The target is Csm2, a protein associated with type III-A CRISPR systems, from an unclassified Candidatus Bathyarchaeota archaeon. The site is a mostly helical surface where aromatic and aliphatic side chains lie among charged and polar ones. The binder is a 77-residue minibinder that lays its first helix along this surface.

Target sequence: MPVPFAMVARFFQLVENRQFAEAERELERIKRKMEENEWNRGYLKALSGVLLSTKINDDQYSFLSKINLKDGKNLREYRKEFLRQVNNRLREDYDKGFFSAWADYMRVLIRMRKQEEKALKEVNDPPKRQKNEKGQTSIEHFVS

Starting binder: SEDEHELRYQVLGASEISFMIAVRRYERAKAAVAAGDGDPDELEEALRRAEAEKEEQLQNFLKVKAEFERFLAEEAQ

Modelled complex:
């Protein structure tokens, strides 16, 4: 039985919110649900790598610094290419699992971007800013 | 170390995918010029940018691949 997407989405959301201790605990829960095979090894490697590269915050080693995370077209284009690699018969199962996790990451980012856009459109523009204009996580509006 | 391998593996995969995307963007820019899908000067400029980006991403991917291969060779010693 594959891991529920909801668990993986929660993991990525925790990473994006820089809640690294909780993200590590969620990753351990995901590991416990996965059978040992090459596809799952690759999938877990990608999850672990996203967490590690975000924590280190070193642009030299981070793929994520090269993606414009605010551009939904860019996120969809990357996800499409990752999925092409998942379906590439020349790739070993380890790589297929790895790129599948990156595709799931793009899926979560696209969803988070849509939620941010929806929240902005539903807010009537009061002159005074509060931290809830983009929900409770909008640091830019809160810090101004 | 396993952390260093993990980071380098990510960079390698990312550089390959970025190159593949640059190739697809270049192919679309070529098709747009051929189809006359807009202002010719803008289409030609977009094509030149896409070609330059494709070449840049190719060189970056080749560099990252060579670095990863050296890392693996060092780990085997």
């Amino acid at each position: 039985m594959p891991v529920p997407f909801a668990m993986v989405a929660r993991f990525f959301q925790l990473v994006e919110n820089r809640q690294f201790a909780e993200a590590e605990r969620e990753l351990e829960r995901i590991k416990r649900k996965m059978e040992e095979n090459e596809w799952n090894r690759g999938y877990l490697k990608a999850l672990s790598g996203v967490l590690l590269s975000t924590k280190i915050n070193d642009d030299q080693y981070s793929f994520l610094s090269k993606i414009n995370l605010k551009d939904g077209k860019n996120l969809r284009e990357y996800r499409k290419e990752f999925l092409r690699q998942v379906n590439n018969r020349l790739r070993e199962d380890y790589d297929k699992g790895f790129f599948s996790a990156w595709a799931d990451y793009m899926r979560v980012l696209i969803r988070m971007r849509k939620q941010e856009e929806k929240a902005l459109k539903e807010v009537n523009d009061p002159p005074k800013r509060q931290k809830n204009e983009k929900g409770q996580t909008s640091i830019e509006h809160f810090v101004s | 170390s396993e952390d260093e391998h993990e980071l380098r593996y990510q960079v390698l995969g990312a550089s390959e995918i970025s190159f593949m995307i640059a190739v697809r963007r270049y192919e679309r820019a070529k098709a747009a010029v051929a189809a006359g899908d807009g202002d010719p000067d803008e289409l030609e400029e977009a094509l030149r940018r896409a070609e330059a980006e494709k070449e840049e991403q190719l060189q970056n991917f080749l560099k990252v691949k060579a670095e990863f291969e050296r890392f693996l060779a060092e780990e085997a010693q």

Every structure and outcome here is a computed prediction, and none comes from a binding experiment. Each candidate is built on and compared with the reference, meaning the best design so far. Mutations are always in the binder, and in its first helix unless stated otherwise.

## Candidate 1: D3L, E16S, I21K, R24N

In the starting binder, Asp3 rests against target Leu52, Glu16 pairs with target Arg91, Ile21 lies on target Glu77, Tyr78 and Glu81, and Arg24 forms a salt bridge with that same Glu81. With all four replaced, the modelled interface deteriorates sharply, and no reliable binding pose remains. Lost salt bridges and a new charge at a packing position are plausible causes, but they cannot be separated.

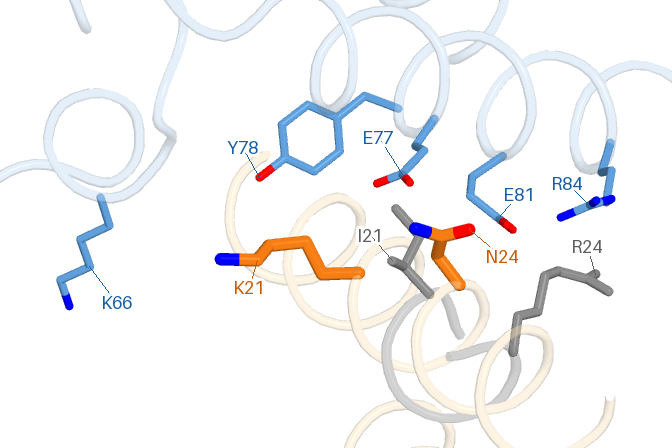
I21K and R24N near target Glu77, Tyr78, Glu81 and Arg84, with old side chains in gray, new ones in orange and target residues in blue. Each close-up shows one of several predicted models, with close polar atoms joined by dashes; only those that persist from model to model count as bonds in the text.

## Candidate 2: I17H

Binder Ile17 sits among target Tyr78, Phe82 and Phe99 and also touches Glu81 and Gln85. Histidine makes the modelled interaction much weaker, and the binder can no longer be placed with confidence. A flat, polar ring probably suits this largely hydrophobic pocket poorly.

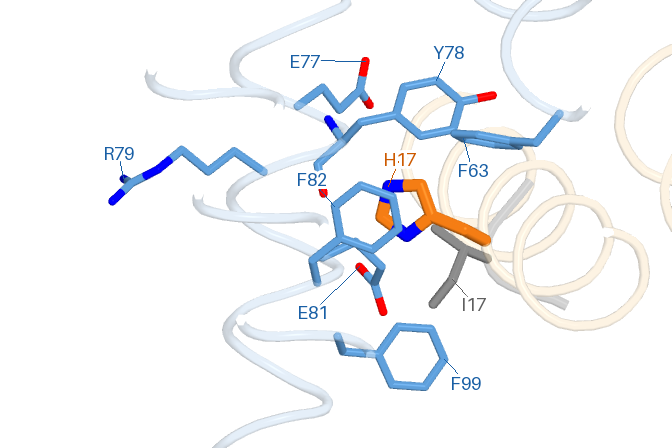
I17H laid onto the reference pose, among target Tyr78, Phe82 and Phe99.

## Candidate 3: R24E

This mutation reverses the charge of binder Arg24, which pairs with target Glu81 but also lies against the positive target Arg84. The modelled interface deteriorates badly. Glu24 finds salt bridges with target Lys80 and Arg84, yet it puts a negative charge beside Glu81, and binder Arg25 stops packing against target Glu77. Complementing the acidic residues appears to matter more here than pairing with the basic ones.

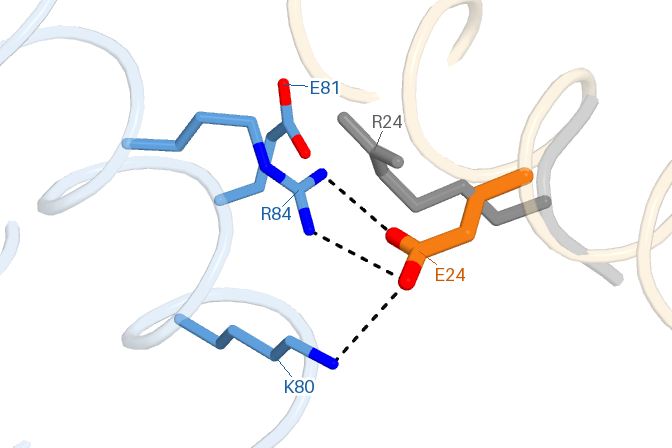
R24E beside target Lys80, Glu81 and Arg84.

## Candidate 4: L7T

Binder Leu7 nestles against target Leu52, Ser53 and Tyr61. With threonine in its place, the modelled interaction gets far weaker. Thr7 only grazes Leu52, which suggests it is too short and too polar to cover this patch.

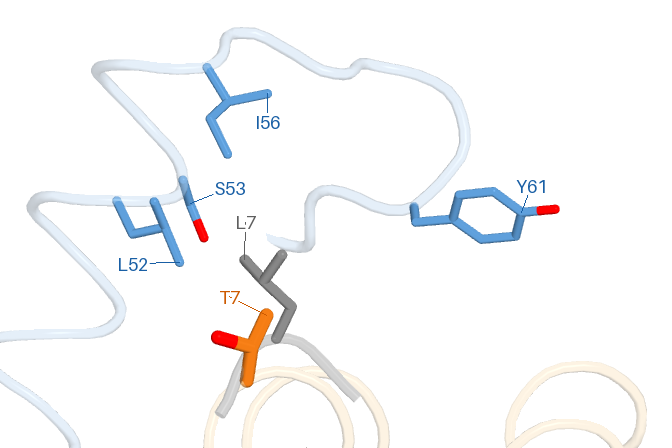
L7T with target Leu52, Ser53, Ile56 and Tyr61.

## Candidate 5: Q10A, A14L, E16L, R25Q

Binder Gln10 hydrogen-bonds to the target backbone at Gly49 and Val50 and touches Phe98 and Trp102, while binder Ala14 faces target Phe63 and Trp102. Binder Glu16 and Arg25 pair with target Arg91 and Glu77, respectively. The modelled interface deteriorates severely, leaving no trustworthy pose to inspect. Removing the charged partners may contribute, but no individual mutation can be blamed.

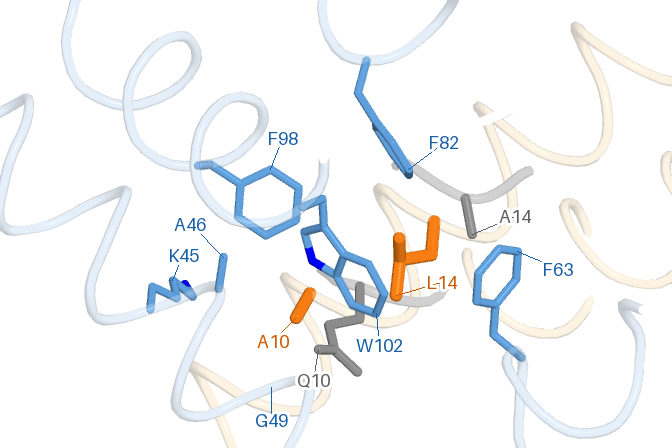
Q10A and A14L near target Gly49, Phe63, Phe98 and Trp102.

## Candidate 6: R49E

Arg49, in the binder's second helix, has no lasting contact with the target. Reversing its charge leaves the modelled interaction essentially unchanged, and the mutation is not kept. Glu49 makes no persistent contact either, which probably explains the tolerance, although binder Gln10 does lose touch with target Phe98.

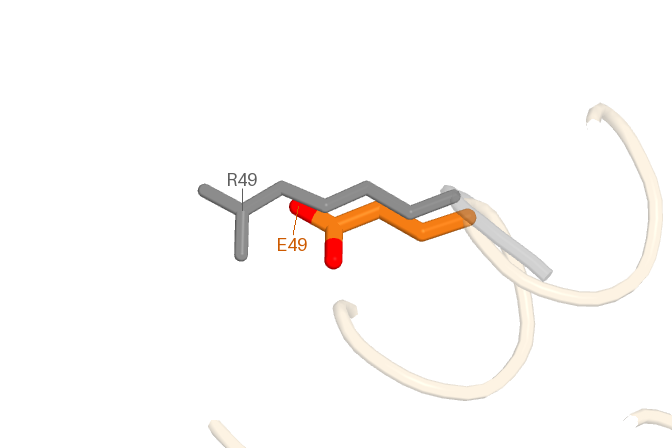
R49E, with no target residue near enough to be drawn.

## Candidate 7: Q10S, I21H, R25L, R28N

Binder Gln10 bonds to the target backbone, and Ile21 covers target Glu77, Tyr78 and Glu81. Binder Arg25 and Arg28 both pair with Glu77, and Arg25 also bonds to target Asn74. The modelled interaction becomes much weaker.

Ser10 retains only packing against target Gly49, His21 keeps the same neighbours, and Leu25 and Asn28 disengage. New contacts from binder His5 and Tyr9 to target Lys45 do not compensate. Losing the salt bridges to Glu77 is a likely contributor, though it is not isolated here.

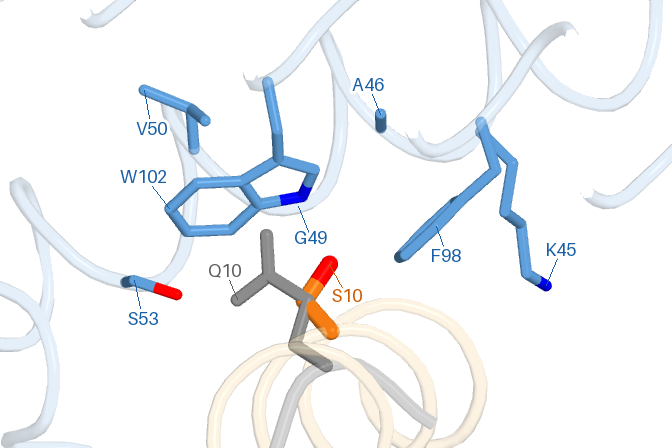
Q10S with target Gly49, Val50, Phe98 and Trp102.

## Candidate 8: V11L, I17F, S18F, R24E

Binder Val11 touches target Tyr61, Ile17 fills the aromatic pocket, Ser18 hydrogen-bonds to target Tyr78, and Arg24 pairs with target Glu81. The modelled interface deteriorates greatly, and no dependable pose emerges. R24E is already damaging alone, and the adjacent phenylalanines may add crowding around Tyr78.

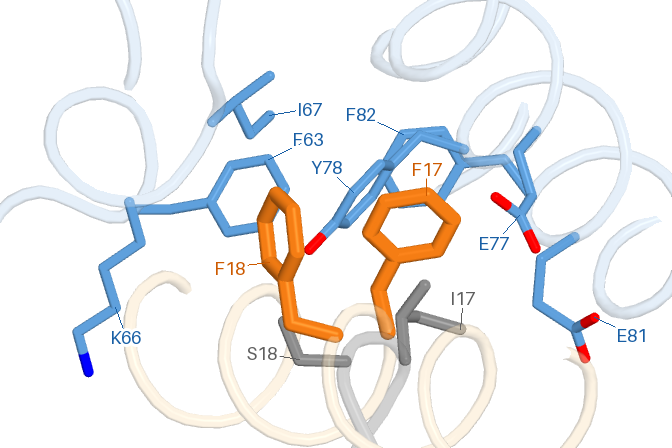
I17F and S18F laid onto the reference pose, near target Phe63, Tyr78 and Phe82.

## Candidate 9: I17Y

Tyrosine replaces the binder isoleucine that sits against target Tyr78, Phe82 and Phe99. The result is a far weaker modelled interaction, with the binder's placement uncertain. Together with histidine, this suggests that the pocket has trouble accommodating a rigid ring, despite its own aromatic lining.

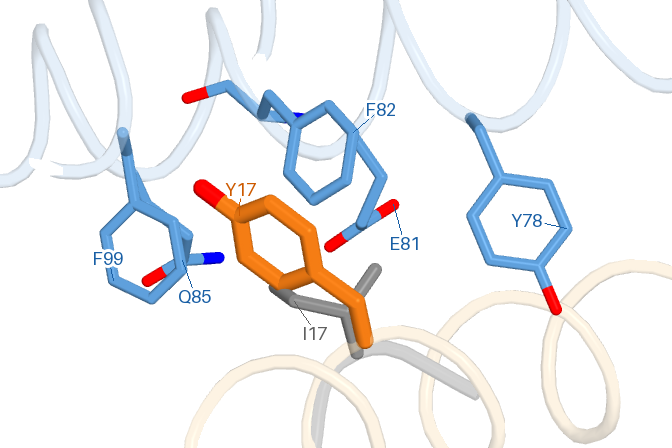
I17Y laid onto the reference pose, with target Tyr78, Phe82 and Phe99.

## Candidate 10: I17A

Here the pocket-filling side chain of binder Ile17 is cut back to a methyl group. The modelled interaction gets weaker, though less drastically than with the rings. Ala17 still touches target Tyr78 and Phe82 but misses Glu81, Gln85 and Phe99, and binder Gln10 loses its bond to target Gly49. Underfilling the pocket seems less costly than forcing in the wrong shape.

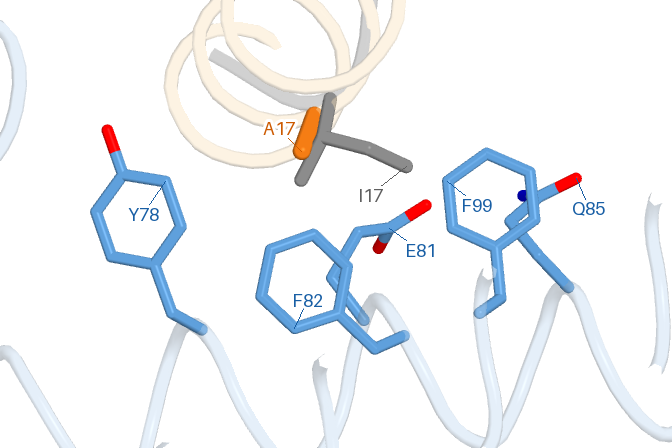
I17A among target Tyr78, Glu81, Phe82, Gln85 and Phe99.

## Candidate 11: M20L

Binder Met20 lies across target Glu81 and Gln85. With leucine the modelled interface improves, and this candidate becomes the reference. Leu20 has the same partners, while binder His5 gains a hydrogen bond to target Lys45 and Gln10 loses contact with target Phe98. These contacts do not clearly explain the gain, but the less flexible leucine may cost less to hold in place.

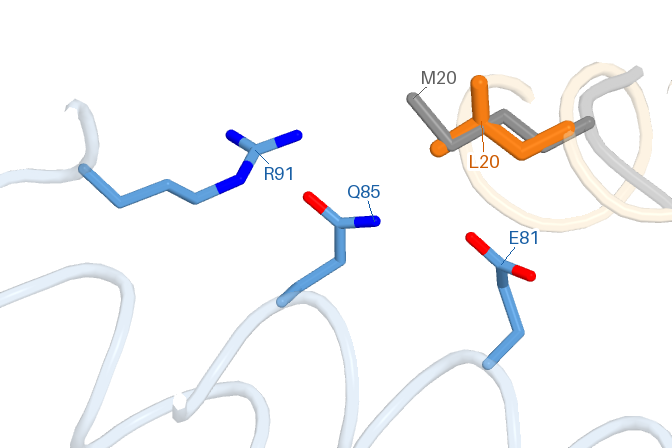
M20L with target Glu81, Gln85 and Arg91.

## Candidate 12: I21V

This mutation trims one carbon from binder Ile21, which contacts target Glu77, Tyr78 and Glu81. The modelled interaction gets stronger, so I21V is carried forward with M20L. Val21 keeps those neighbours, and binder Gln10 gains a hydrogen bond to the backbone of target Tyr61. Perhaps the smaller side chain lets the helix settle better, but the local contacts do not show why.

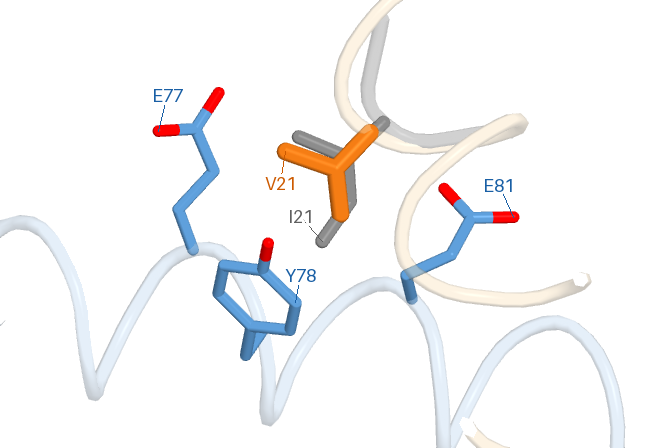
I21V against target Glu77, Tyr78 and Glu81.

## Candidate 13: R25Q

Binder Arg25 hydrogen-bonds to target Asn74 and forms a salt bridge with Glu77. On changing it to glutamine, the modelled interface deteriorates sharply. Gln25 hardly reaches Glu77, and binder Gln10 loses its bond to target Tyr61. The position probably needs arginine's charge and length together.

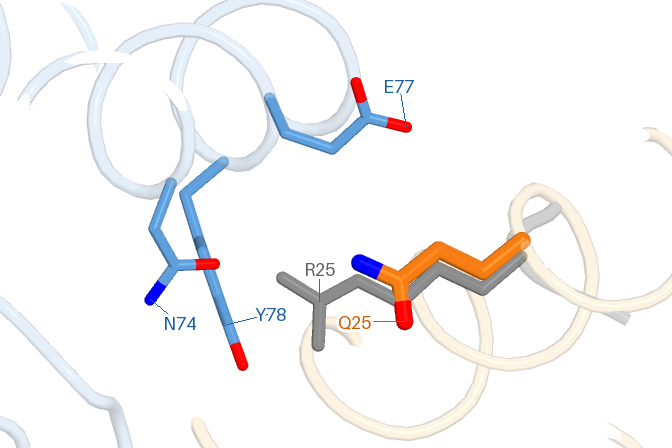
R25Q near target Asn74, Glu77 and Tyr78.

## Candidate 14: D3I, H5Y, Y9H, R24K

Binder Asp3 touches target Leu52, His5 bonds to target Lys45, and Arg24 pairs with target Glu81. Binder Tyr9 lies against target Tyr94 and Phe98 and bonds to Asp95. Together the mutations make the modelled interaction much weaker.

Ile3 stays on Leu52, but Tyr5 disengages and His9 keeps the aromatic contacts without the Asp95 bond. Lys24 loses Glu81 while remaining beside target Arg84. This hints that positive charge alone is insufficient at position 24, although the other mutations may share the blame.

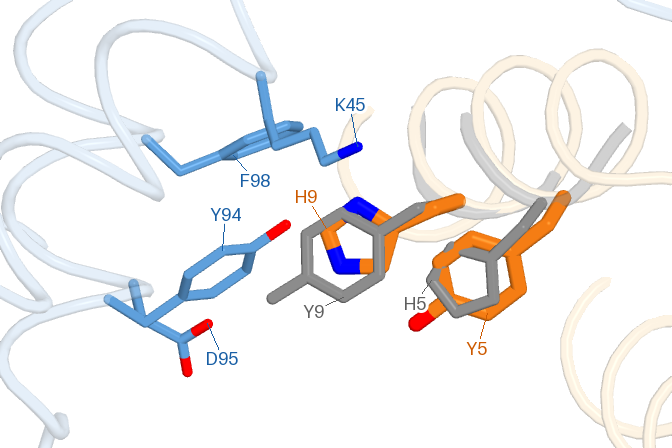
Y9H and H5Y with target Lys45, Tyr94, Asp95 and Phe98.

## Candidate 15: L20T

Binder Leu20 rests on target Glu81 and Gln85. With threonine, the modelled interface deteriorates markedly. Thr20 reaches only Glu81, and contacts shift along the helix: binder Gln10 loses bonds to target Ser53 and Tyr61, while some packing is gained. Since methionine and leucine both reach Gln85, a longer nonpolar side chain seems to suit this spot.

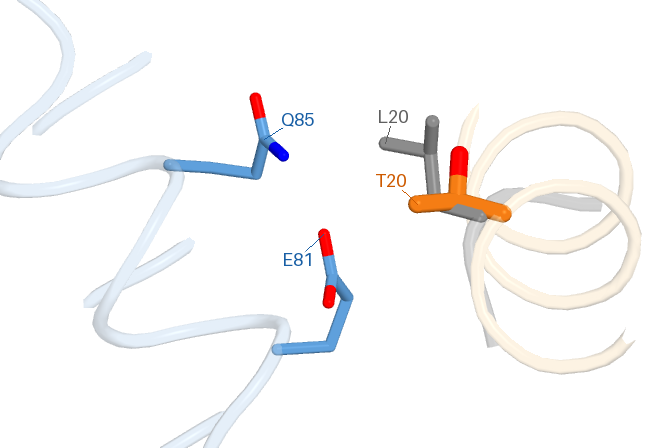
L20T beside target Glu81 and Gln85.

## Candidate 16: Q10G

In the reference, binder Gln10 touches target Gly49 and Trp102 and hydrogen-bonds to Ser53 and the backbone of Val50 and Tyr61. Removing its side chain leaves the modelled interaction about as strong, and the reference stays.

Gly10 only brushes target Phe63, Phe98 and Trp102, but binder Glu4, Val11 and Ala14 gain contacts with target Tyr61, Phe63 and Trp102, respectively. These may compensate, or glutamine's bonds may barely repay the cost of taking its amide out of water.

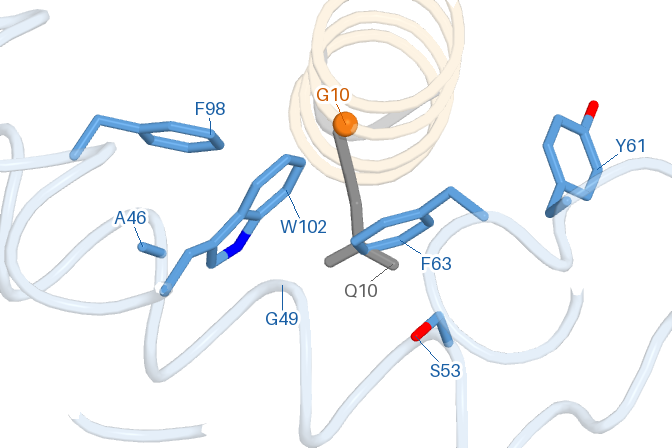
Q10G among target Gly49, Ser53, Tyr61 and Trp102.

## Candidate 17: D3E, E6I, Y9E, A14L

Binder Asp3 touches target Leu52, and Glu6 lies on target Lys45 and Ser48, bonding to the latter. Binder Tyr9 contacts target Tyr94, Asp95 and Phe98, and Ala14 meets target Phe63. The modelled interface improves, and all four mutations enter the reference.

Glu3 stays on Leu52, and Ile6 trades the hydrogen bond for packing that extends to Leu52. Glu9 gives up Asp95 and Phe98 but forms a salt bridge with Lys45 and a hydrogen bond with Tyr94. Leu14 reaches target Phe82 and Trp102 as well as Phe63. Fuller hydrophobic coverage and the new charge pair probably help, though the credit belongs to the set.

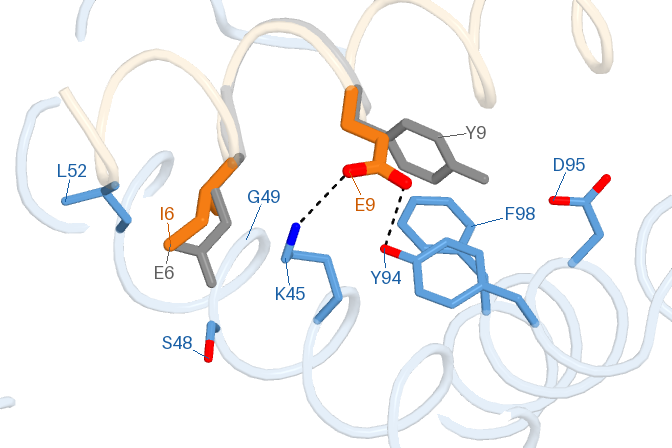
E6I and Y9E with target Lys45, Ser48, Leu52 and Tyr94.

## Candidate 18: Q10G, G13K, I17V, L47A

Binder Gln10 bonds to target Val50 and Ser53, Gly13 grazes target Phe99, and Ile17 occupies the aromatic pocket. Leu47, in the binder's second helix, makes no stable target contact. The modelled interface holds roughly level, so these mutations are not adopted.

Lys13 lies along target Tyr94, Phe98 and Phe99 and pairs with Asp95, Val17 keeps the pocket contacts, and Ala47 stays uninvolved. However, Gly10 gives up its hydrogen bonds, and binder Glu9 loses its salt bridge with target Lys45. The gains and losses may cancel.

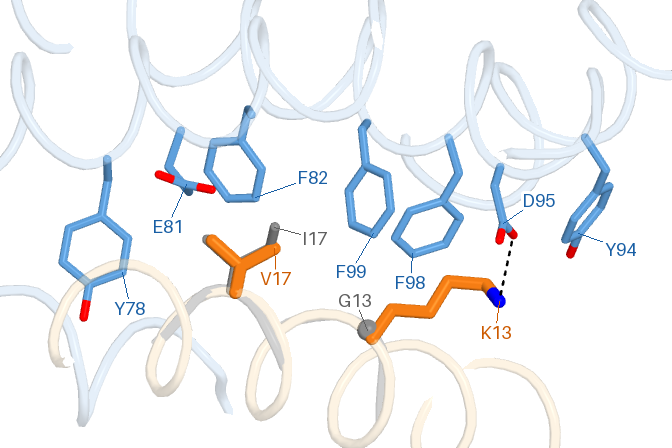
I17V and G13K near target Tyr78, Phe82, Asp95 and Phe99.

## The overall best design

Candidate 17 is the best of the series. It carries D3E, E6I, Y9E, A14L, M20L and I21V, and its modelled interaction is far stronger than that of the start, with a confidently predicted interface.

Final binder: SEEEHILREQVLGLSEISFLVAVRRYERAKAAVAAGDGDPDELEEALRRAEAEKEEQLQNFLKVKAEFERFLAEEAQ

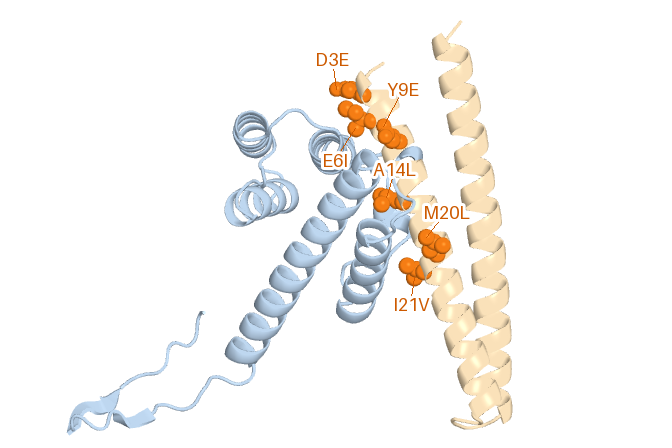
The whole final complex, with the target in pale blue, the binder in pale orange and side chains that differ from the start as orange spheres.

## What this target wants

The predictions favor a helix with a stripe of well-sized aliphatic side chains. Binder Leu7 covers target Leu52 and Tyr61, and Ile17 fills the pocket formed by target Tyr78, Phe82 and Phe99, where valine is also tolerated in combination. Leucine is preferred at binder position 20 and valine at 21. Ile6 and Leu14 extend the stripe, though they are supported only as part of a group.

Around that stripe, the predictions favor matched charges, especially binder Arg24 facing target Glu81 and Arg25 facing target Glu77 and Asn74. Binder Arg28, Glu16 and Glu9 pair with target Glu77, Arg91 and Lys45, respectively, but none is tested alone. Binder position 10 accepts glycine, and the second-helix positions tried appear to matter little.

The changes predicted to do harm are rings or alanine at position 17, threonine at 7 or 20, a negative charge at 24, and a shorter, neutral side chain at 25.